Engineer: The target is a DUF327 family protein from Alteribacter: MDMIKAAGKPHTEPRTIHIKARRSGTAFQDMLQKDQEKHSRDRFDAMLLKMEDQAGRLARSGTARDLQDYKNLVADFLKTAVAFTLKREESRSGHRSGAEKVHQLVRKTDKELAALTEEVLTDQKGLSVMRRTGVIKGLLVNVYT

The starting design is an 87-residue minibinder: SIAAIPKIIHGPTSPEEVQESVDKAAEEIKELTDAKKEILKMYLKHRKESLELELEILKELEASPEDIELVKEEIKQVEELLEIAGS

This is the structural model for those sequences.
Amino acid sequence: MDMIKAAGKPHTEPRTIHIKARRSGTAFQDMLQKDQEKHSRDRFDAMLLKMEDQAGRLARSGTARDLQDYKNLVADFLKTAVAFTLKREESRSGHRSGAEKVHQLVRKTDKELAALTEEVLTDQKGLSVMRRTGVIKGLLVNVYT
Amino acid sequence: SIAAIPKIIHGPTSPEEVQESVDKAAEEIKELTDAKKEILKMYLKHRKESLELELEILKELEASPEDIELVKEEIKQVEELLEIAGS
Repeated sequence: MDMIKAAGKPHTEPRTIHIKARRSGTAFQDMLQKDQEKHSRDRFDAMLLKMEDQAGRLARSGTARDLQDYKNLVADFLKTAVAFTLKREESRSGHRSGAEKVHQLVRKTDKELAALTEEVLTDQKGLSVMRRTGVIKGLLVNVYT
Repeated sequence: SIAAIPKIIHGPTSPEEVQESVDKAAEEIKELTDAKKEILKMYLKHRKESLELELEILKELEASPEDIELVKEEIKQVEELLEIAGS
């Protein structure tokens, strides 16, 4: 429910707010946009929770299977973030800063994933894995906050 | 001990560096057990997918042909390593 975030209206009142929601079509589009943003944030939150759970499994097991599952969750997040960012830029017509930021995110995350893969392949300790996956989470959380 | 992954991570900064990195990685890949080769192939396939995603972003940014070509060259290096790992 994102009407709590709508225009900061602490009072629950009057029909004049509904009536003054402008030429209705514009007010409806604003409400729809805020609802879509909340659904996207919830989706990213859920993906990060799954990723955090898998990071814990990988840190305990150190197996190739758990590494693959972790990397698949990260890849899914990145594809979602790229698609979300590029679609939003098209709607805003001409803004490219988000695409540049997500490009750097993909590159930075890939470097960390490669380092994680090396750590797993060389049997490094689980603390190393938890530290690396924590860095990756930190990078990814910034895409939608 | 496996060192092929760091060569992929460092990425190319010049054509000479790219070829030397691939040649060294190819030698190390041939020394891997079958189990380690499968893990490396999994990683390389994921790396290729990430590079293809990067190309999509670069095209949306209307990046220079030079920047796009650098990523395409990196994809070719990954494909070469995948061929070696599958042999």

How does it sit?

Analyst: All structures and binding effects here come from computation, not measurement. The binder's third helix lies along a helical face of the target, from Leu121 at one end, past Leu78 and Asp110, to Arg96 at the other. Its first helix adds contacts with target Ala114 and Glu118.

Engineer: With that as the incumbent, what does the replacement L61Q do?

Analyst: Binder Leu61 ends the third helix against target Arg96, Ala99 and Glu100, with a backbone hydrogen bond to Arg96. Predicted affinity falls. The variant cannot be placed reliably, so contacts offer no explanation.

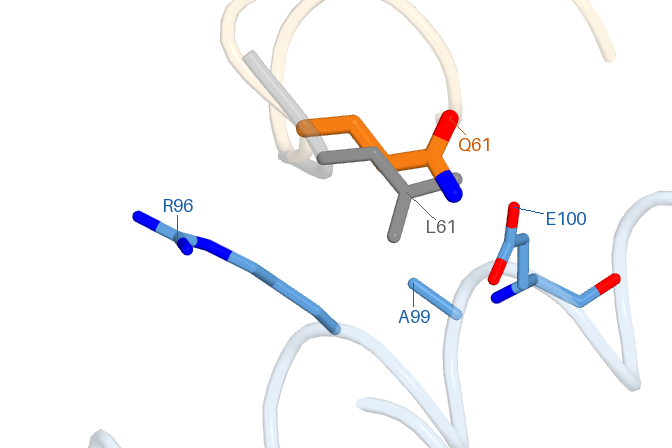
L61Q, with the old side chain gray, the new one orange, and target Arg96, Ala99 and Glu100 blue. Dashes in these pictures mark polar contacts in a single prediction; the text follows the consensus of the predictions, so the two can differ.

Engineer: And L53E?

Analyst: Binder Leu53, on the same helix, rests against target Leu78, Lys79 and Val82. Computed binding goes down. No dependable arrangement emerges; a charge probably suits this largely nonpolar patch poorly.

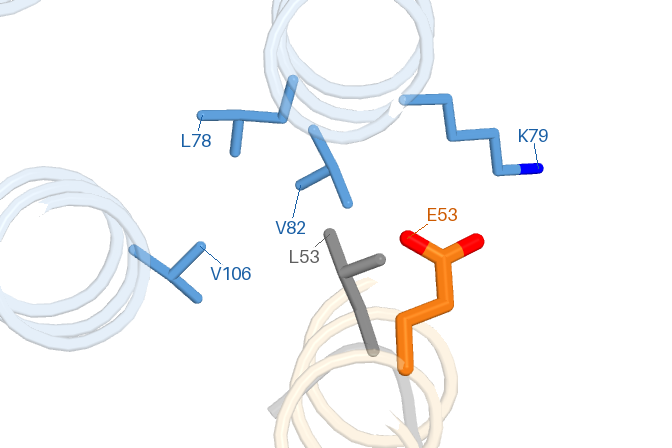
L53E beside target Leu78, Lys79, Val82 and Val106.

Engineer: What about L61K?

Analyst: This again replaces the leucine by target Arg96, Ala99 and Glu100, and is predicted to be deleterious. The binder's placement becomes uncertain, though repulsion from Arg96 is a possible cause.

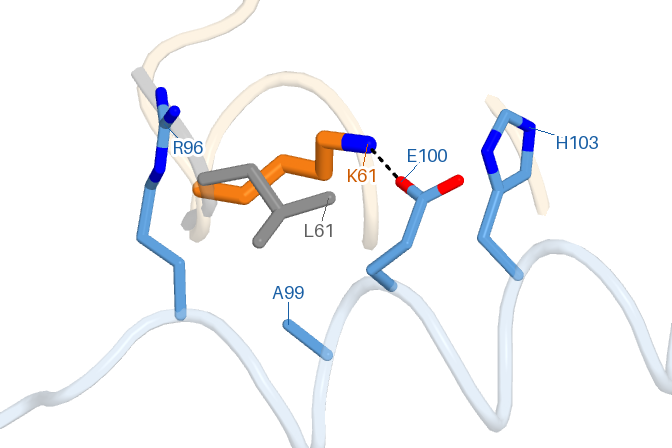
L61K beside target Arg96, Ala99, Glu100 and His103.

Engineer: How does L58D+E62A fare?

Analyst: Binder Leu58 meets target His103, while Glu62, in a binder loop, only grazes target Arg96. Predicted affinity decreases. There is no trustworthy geometry, and neither replacement can be blamed separately.

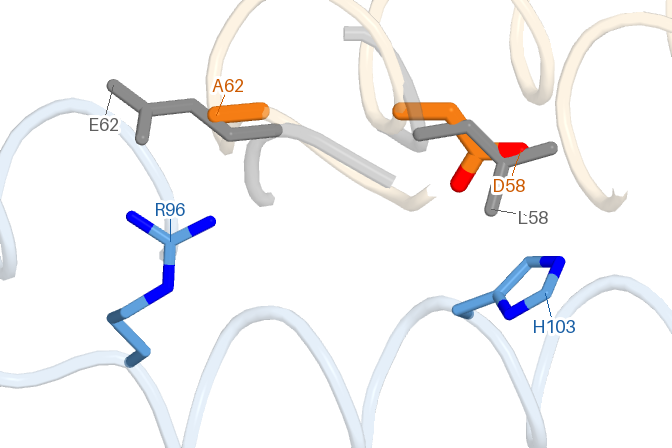
L58D+E62A laid onto the earlier design's pose, with target Arg96 and His103.

Engineer: What happens with H46F?

Analyst: Binder His46, midway along the third helix, touches target Lys71 and Ala75. The modelled interface improves, making this the incumbent. Phenylalanine keeps both contacts and adds target Val74, Leu78, Asp110 and Leu113, although binder Ser50 loses its hydrogen bond to Asp110. The larger, nonpolar ring probably fills the space between the target's helices better.

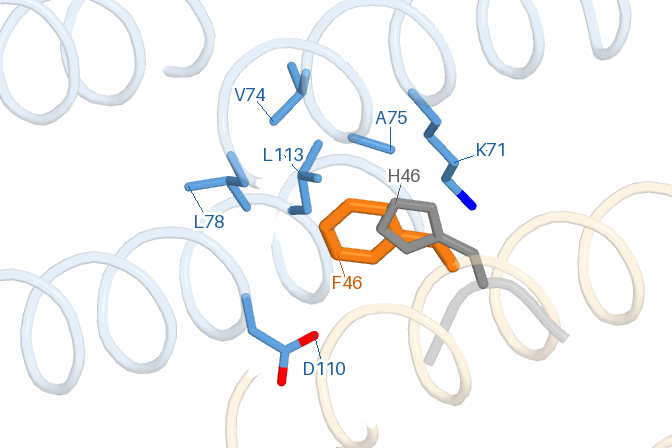
H46F among target Lys71, Val74, Ala75, Leu78, Asp110 and Leu113.

Engineer: And M42N+I57V?

Analyst: Binder Met42 contacts target Ala64 and Gln68; binder Ile57 contacts target Val82, Val102 and His103. The pair is predicted to be neutral and is not kept. Asparagine hydrogen-bonds to Gln68, and valine retains isoleucine's partners, so the effects may be small or may cancel.

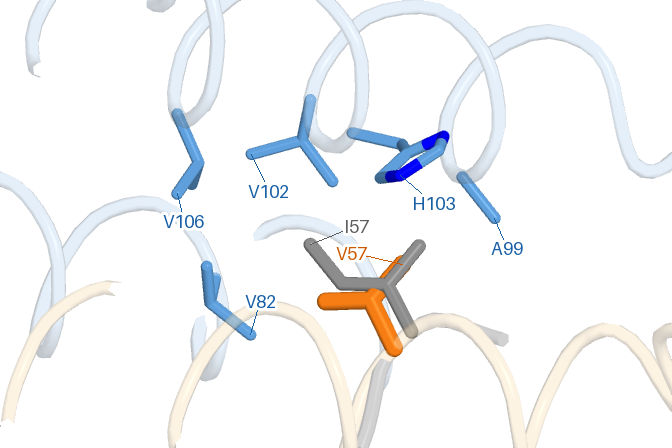
I57V beside target Val82, Ala99, Val102, His103 and Val106.

Engineer: What about M42V+L61Q?

Analyst: The methionine lies against target Ala64 and Gln68, the leucine against target Arg96, Ala99 and Glu100. Predicted affinity rises sharply, and both replacements join the incumbent. Val42 nestles against target Leu67, Gln68 and Lys71, while Gln61 hydrogen-bonds to Arg96. Binder Tyr43 gains target Asp110 and Leu113, and binder Glu49 forms a salt bridge with Lys71. Compact valine may seat the helix better, but it is never tested alone, and L61Q may behave differently here than in the starting design.

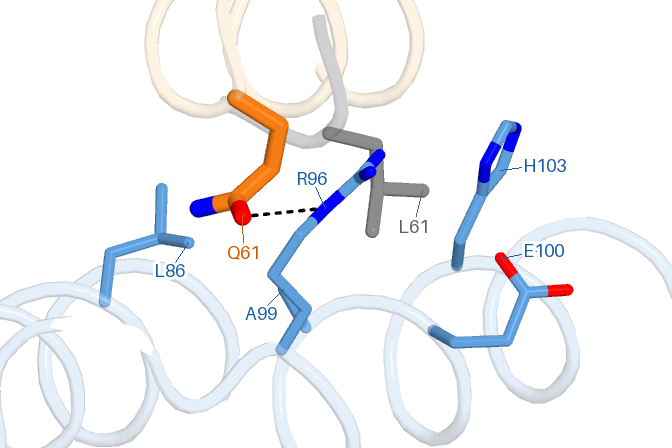
L61Q beside target Leu86, Arg96, Ala99, Glu100 and His103.

Engineer: What does F46Y do?

Analyst: Binder Phe46 sits in the pocket that includes target Val74, Leu78 and Leu113. The modelled interface deteriorates. Tyrosine keeps most contacts but loses Leu78, suggesting that its hydroxyl is awkward in these nonpolar surroundings.

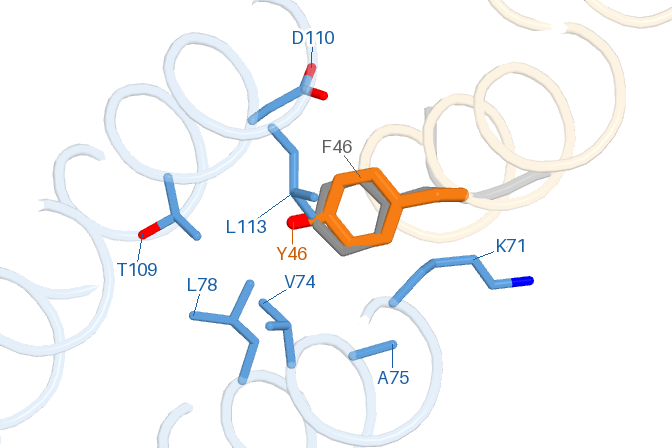
F46Y among target Lys71, Val74, Leu78, Asp110 and Leu113.

Engineer: And K36E?

Analyst: Binder Lys36, early in the third helix, touches target Leu121 and hydrogen-bonds to its backbone. Computed binding goes up, so Glu36 is carried forward. The contact survives without the hydrogen bond, and binder Ile2, Glu38 and Ile39 gain target Leu121, Ala64 and Leu67, respectively. A small shift in seating or a better charge balance may be responsible.

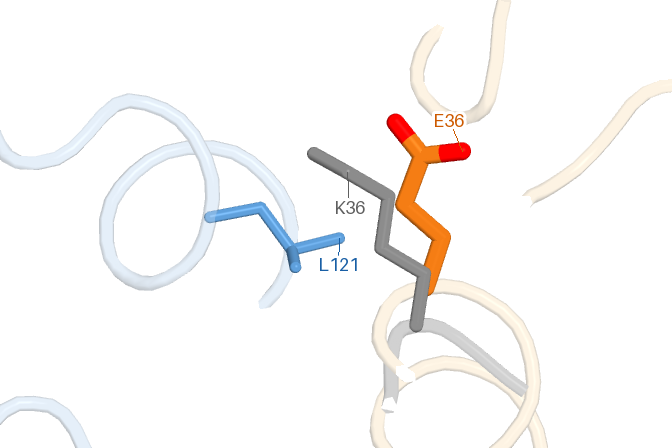
K36E beside target Leu121.

Engineer: How does Y43E fare?

Analyst: Binder Tyr43 hydrogen-bonds to target Asp110 and covers Leu113, Ala114 and Thr117 on the same target helix. Predicted affinity falls steeply. Glutamate makes a salt bridge with target Lys71 and a hydrogen bond to Thr117, but these apparently cannot replace the ring's broad coverage.

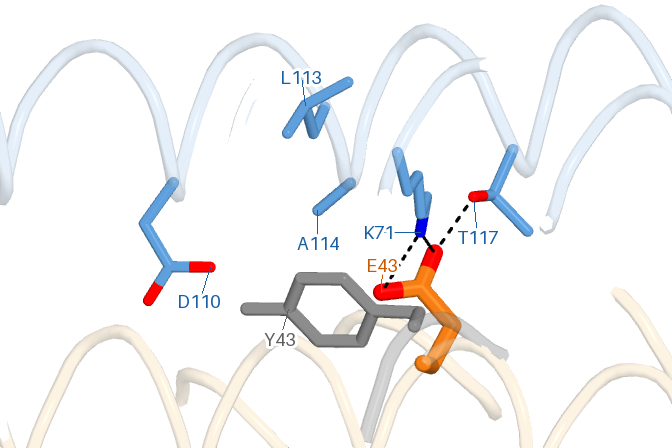
Y43E among target Lys71, Asp110, Leu113, Ala114 and Thr117.

Engineer: What about Q61E?

Analyst: Binder Gln61 touches target Ala99 and has a backbone hydrogen bond to target Arg96. Computed binding is essentially unchanged, and the incumbent stays. Glutamate forms a salt bridge with Arg96, whose benefit may be offset by the cost of shedding water.

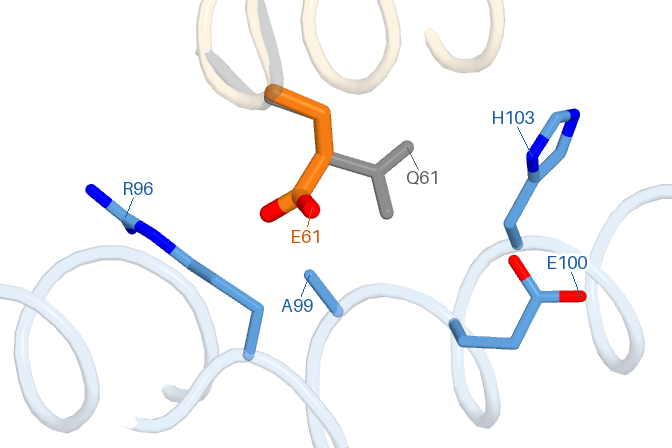
Q61E beside target Arg96, Ala99, Glu100 and His103.

Engineer: And E38Y+E62K?

Analyst: Binder Glu38 rests on target Ala64, and binder Glu62 brushes target Arg96. Predicted affinity decreases. Tyrosine keeps Ala64 and hydrogen-bonds to target Gln68, lysine finds no lasting partner, and binder Ile39 loses target Leu67. That loss or the more positive charge could matter, but the two replacements cannot be separated.

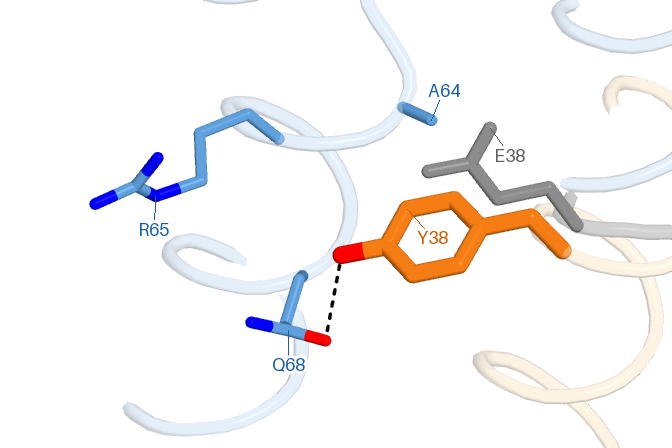
E38Y beside target Ala64, Arg65 and Gln68.

Engineer: What happens with L53F+I57V?

Analyst: Binder Leu53 meets target Leu78, Lys79 and Val82; binder Ile57 meets target Val82, Val102 and His103. The combination is predicted to be deleterious. Phenylalanine trades Val82 for target Ala75 and Val106, while valine trades Val102 for target Ala99. The ring may nudge the helix out of position, though valine could contribute.

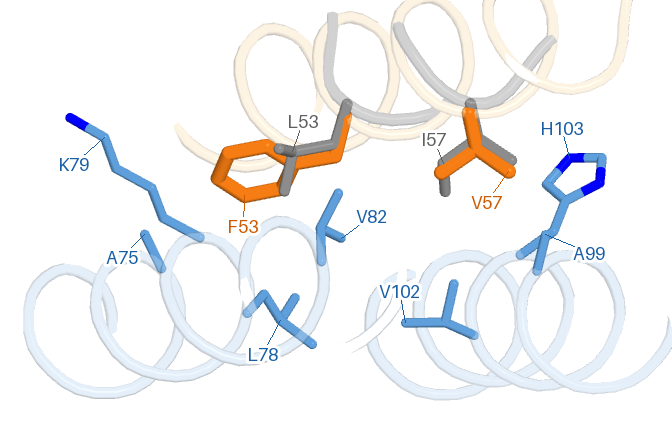
L53F+I57V among target Ala75, Leu78, Lys79, Val82, Ala99, Val102 and His103.

Engineer: And I2L+L53M?

Analyst: Ile2, on the binder's first helix, touches target Leu121, and binder Leu53 occupies the patch around target Val82. Computed binding goes down. Leu2 makes no persistent contact, methionine exchanges Val82 for target Val106, and several first-helix contacts disappear. Altered side-chain shape at either site could be the cause.

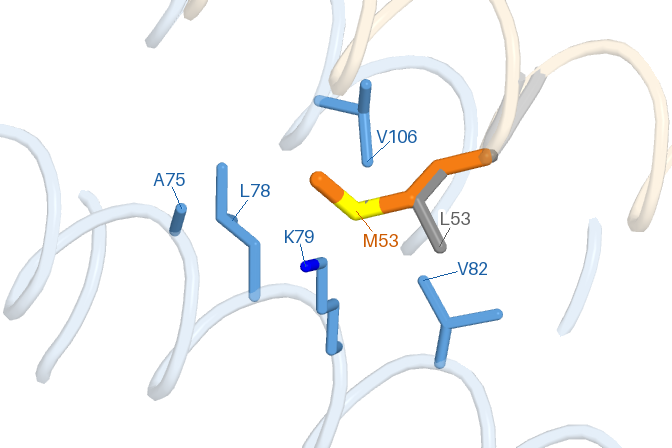
L53M beside target Ala75, Leu78, Lys79, Val82 and Val106.

Engineer: What does F46R do?

Analyst: Binder Phe46 contacts target Val74, Leu78 and Leu113, as well as the acidic Asp110. Predicted affinity decreases greatly. No reliable bound arrangement remains, plausibly because burying a charge costs more than pairing with Asp110 could return.

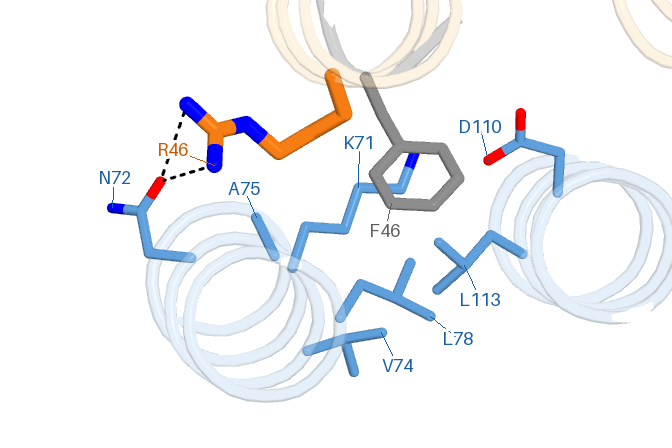
F46R among target Lys71, Val74, Leu78, Asp110 and Leu113.

Engineer: How about F46W+L53Y?

Analyst: Binder Phe46 and Leu53 fill neighbouring patches that share target Leu78. The modelled interface deteriorates severely. Tryptophan stays in the pocket and hydrogen-bonds to target Asp110, but tyrosine retains only target Val82. Two enlarged side chains together probably overcrowd this stretch.

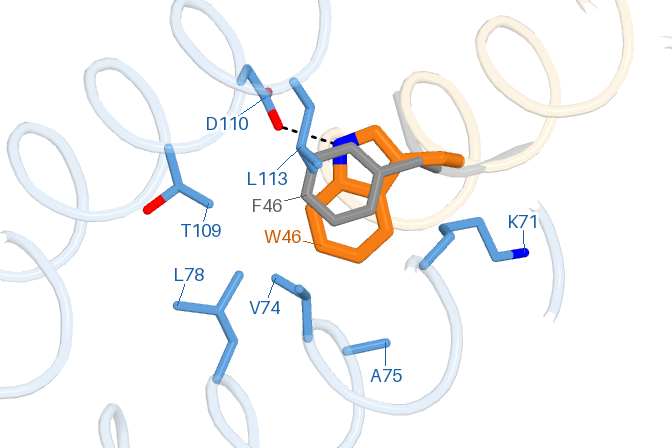
F46W among target Lys71, Val74, Leu78, Thr109, Asp110 and Leu113.

Engineer: And I39L?

Analyst: Binder Ile39 lies against target Ala64, Leu67, Thr117 and Leu121. Predicted affinity holds about level, so isoleucine stays. Leucine keeps Ala64 and Leu121 and reaches target Val120 instead of the others, apparently an even exchange.

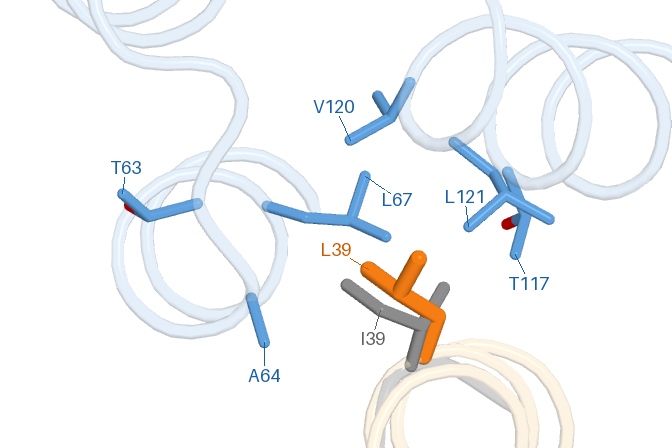
I39L among target Thr63, Ala64, Leu67, Thr117, Val120 and Leu121.

Engineer: Which design is best overall?

Analyst: The one carrying K36E+M42V+H46F+L61Q, with predicted affinity far above the start: SIAAIPKIIHGPTSPEEVQESVDKAAEEIKELTDAEKEILKVYLKFRKESLELELEILKEQEASPEDIELVKEEIKQVEELLEIAGS

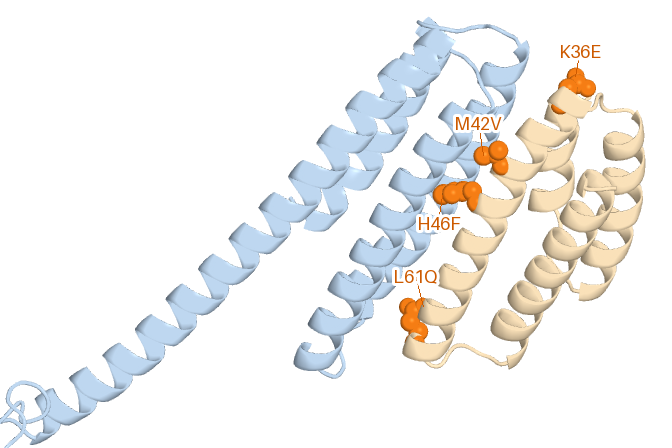
The final complex, with the target pale blue, the binder pale orange and side chains that differ from the start as orange spheres.

Engineer: What does this target want from a binder?

Analyst: The predictions favor a helix with a closely fitted nonpolar core. That means phenylalanine at binder position 46, between target Val74, Leu78 and Leu113; tyrosine at 43, covering target Leu113 and Ala114 while bonding to Asp110; and leucine at 53, against target Leu78 and Val82. Aliphatic residues flank them: isoleucine or leucine at 39, isoleucine at 57, and valine at 42, whose gain comes together with Gln61.

Around that core, binder Arg47, Glu49 and Glu54 form salt bridges with target Asp110, Lys71 and Arg107, respectively, though none is tested by replacement. Glutamate is favored over lysine at 36, and glutamine and glutamate serve about equally at 61.

The predictions disfavor the charges tried at 43, 46 and 53, tyrosine at 46, and the combinations that put a longer or bulkier side chain at 53. In these models, an extra hydrogen bond or salt bridge does not make up for a disturbed core.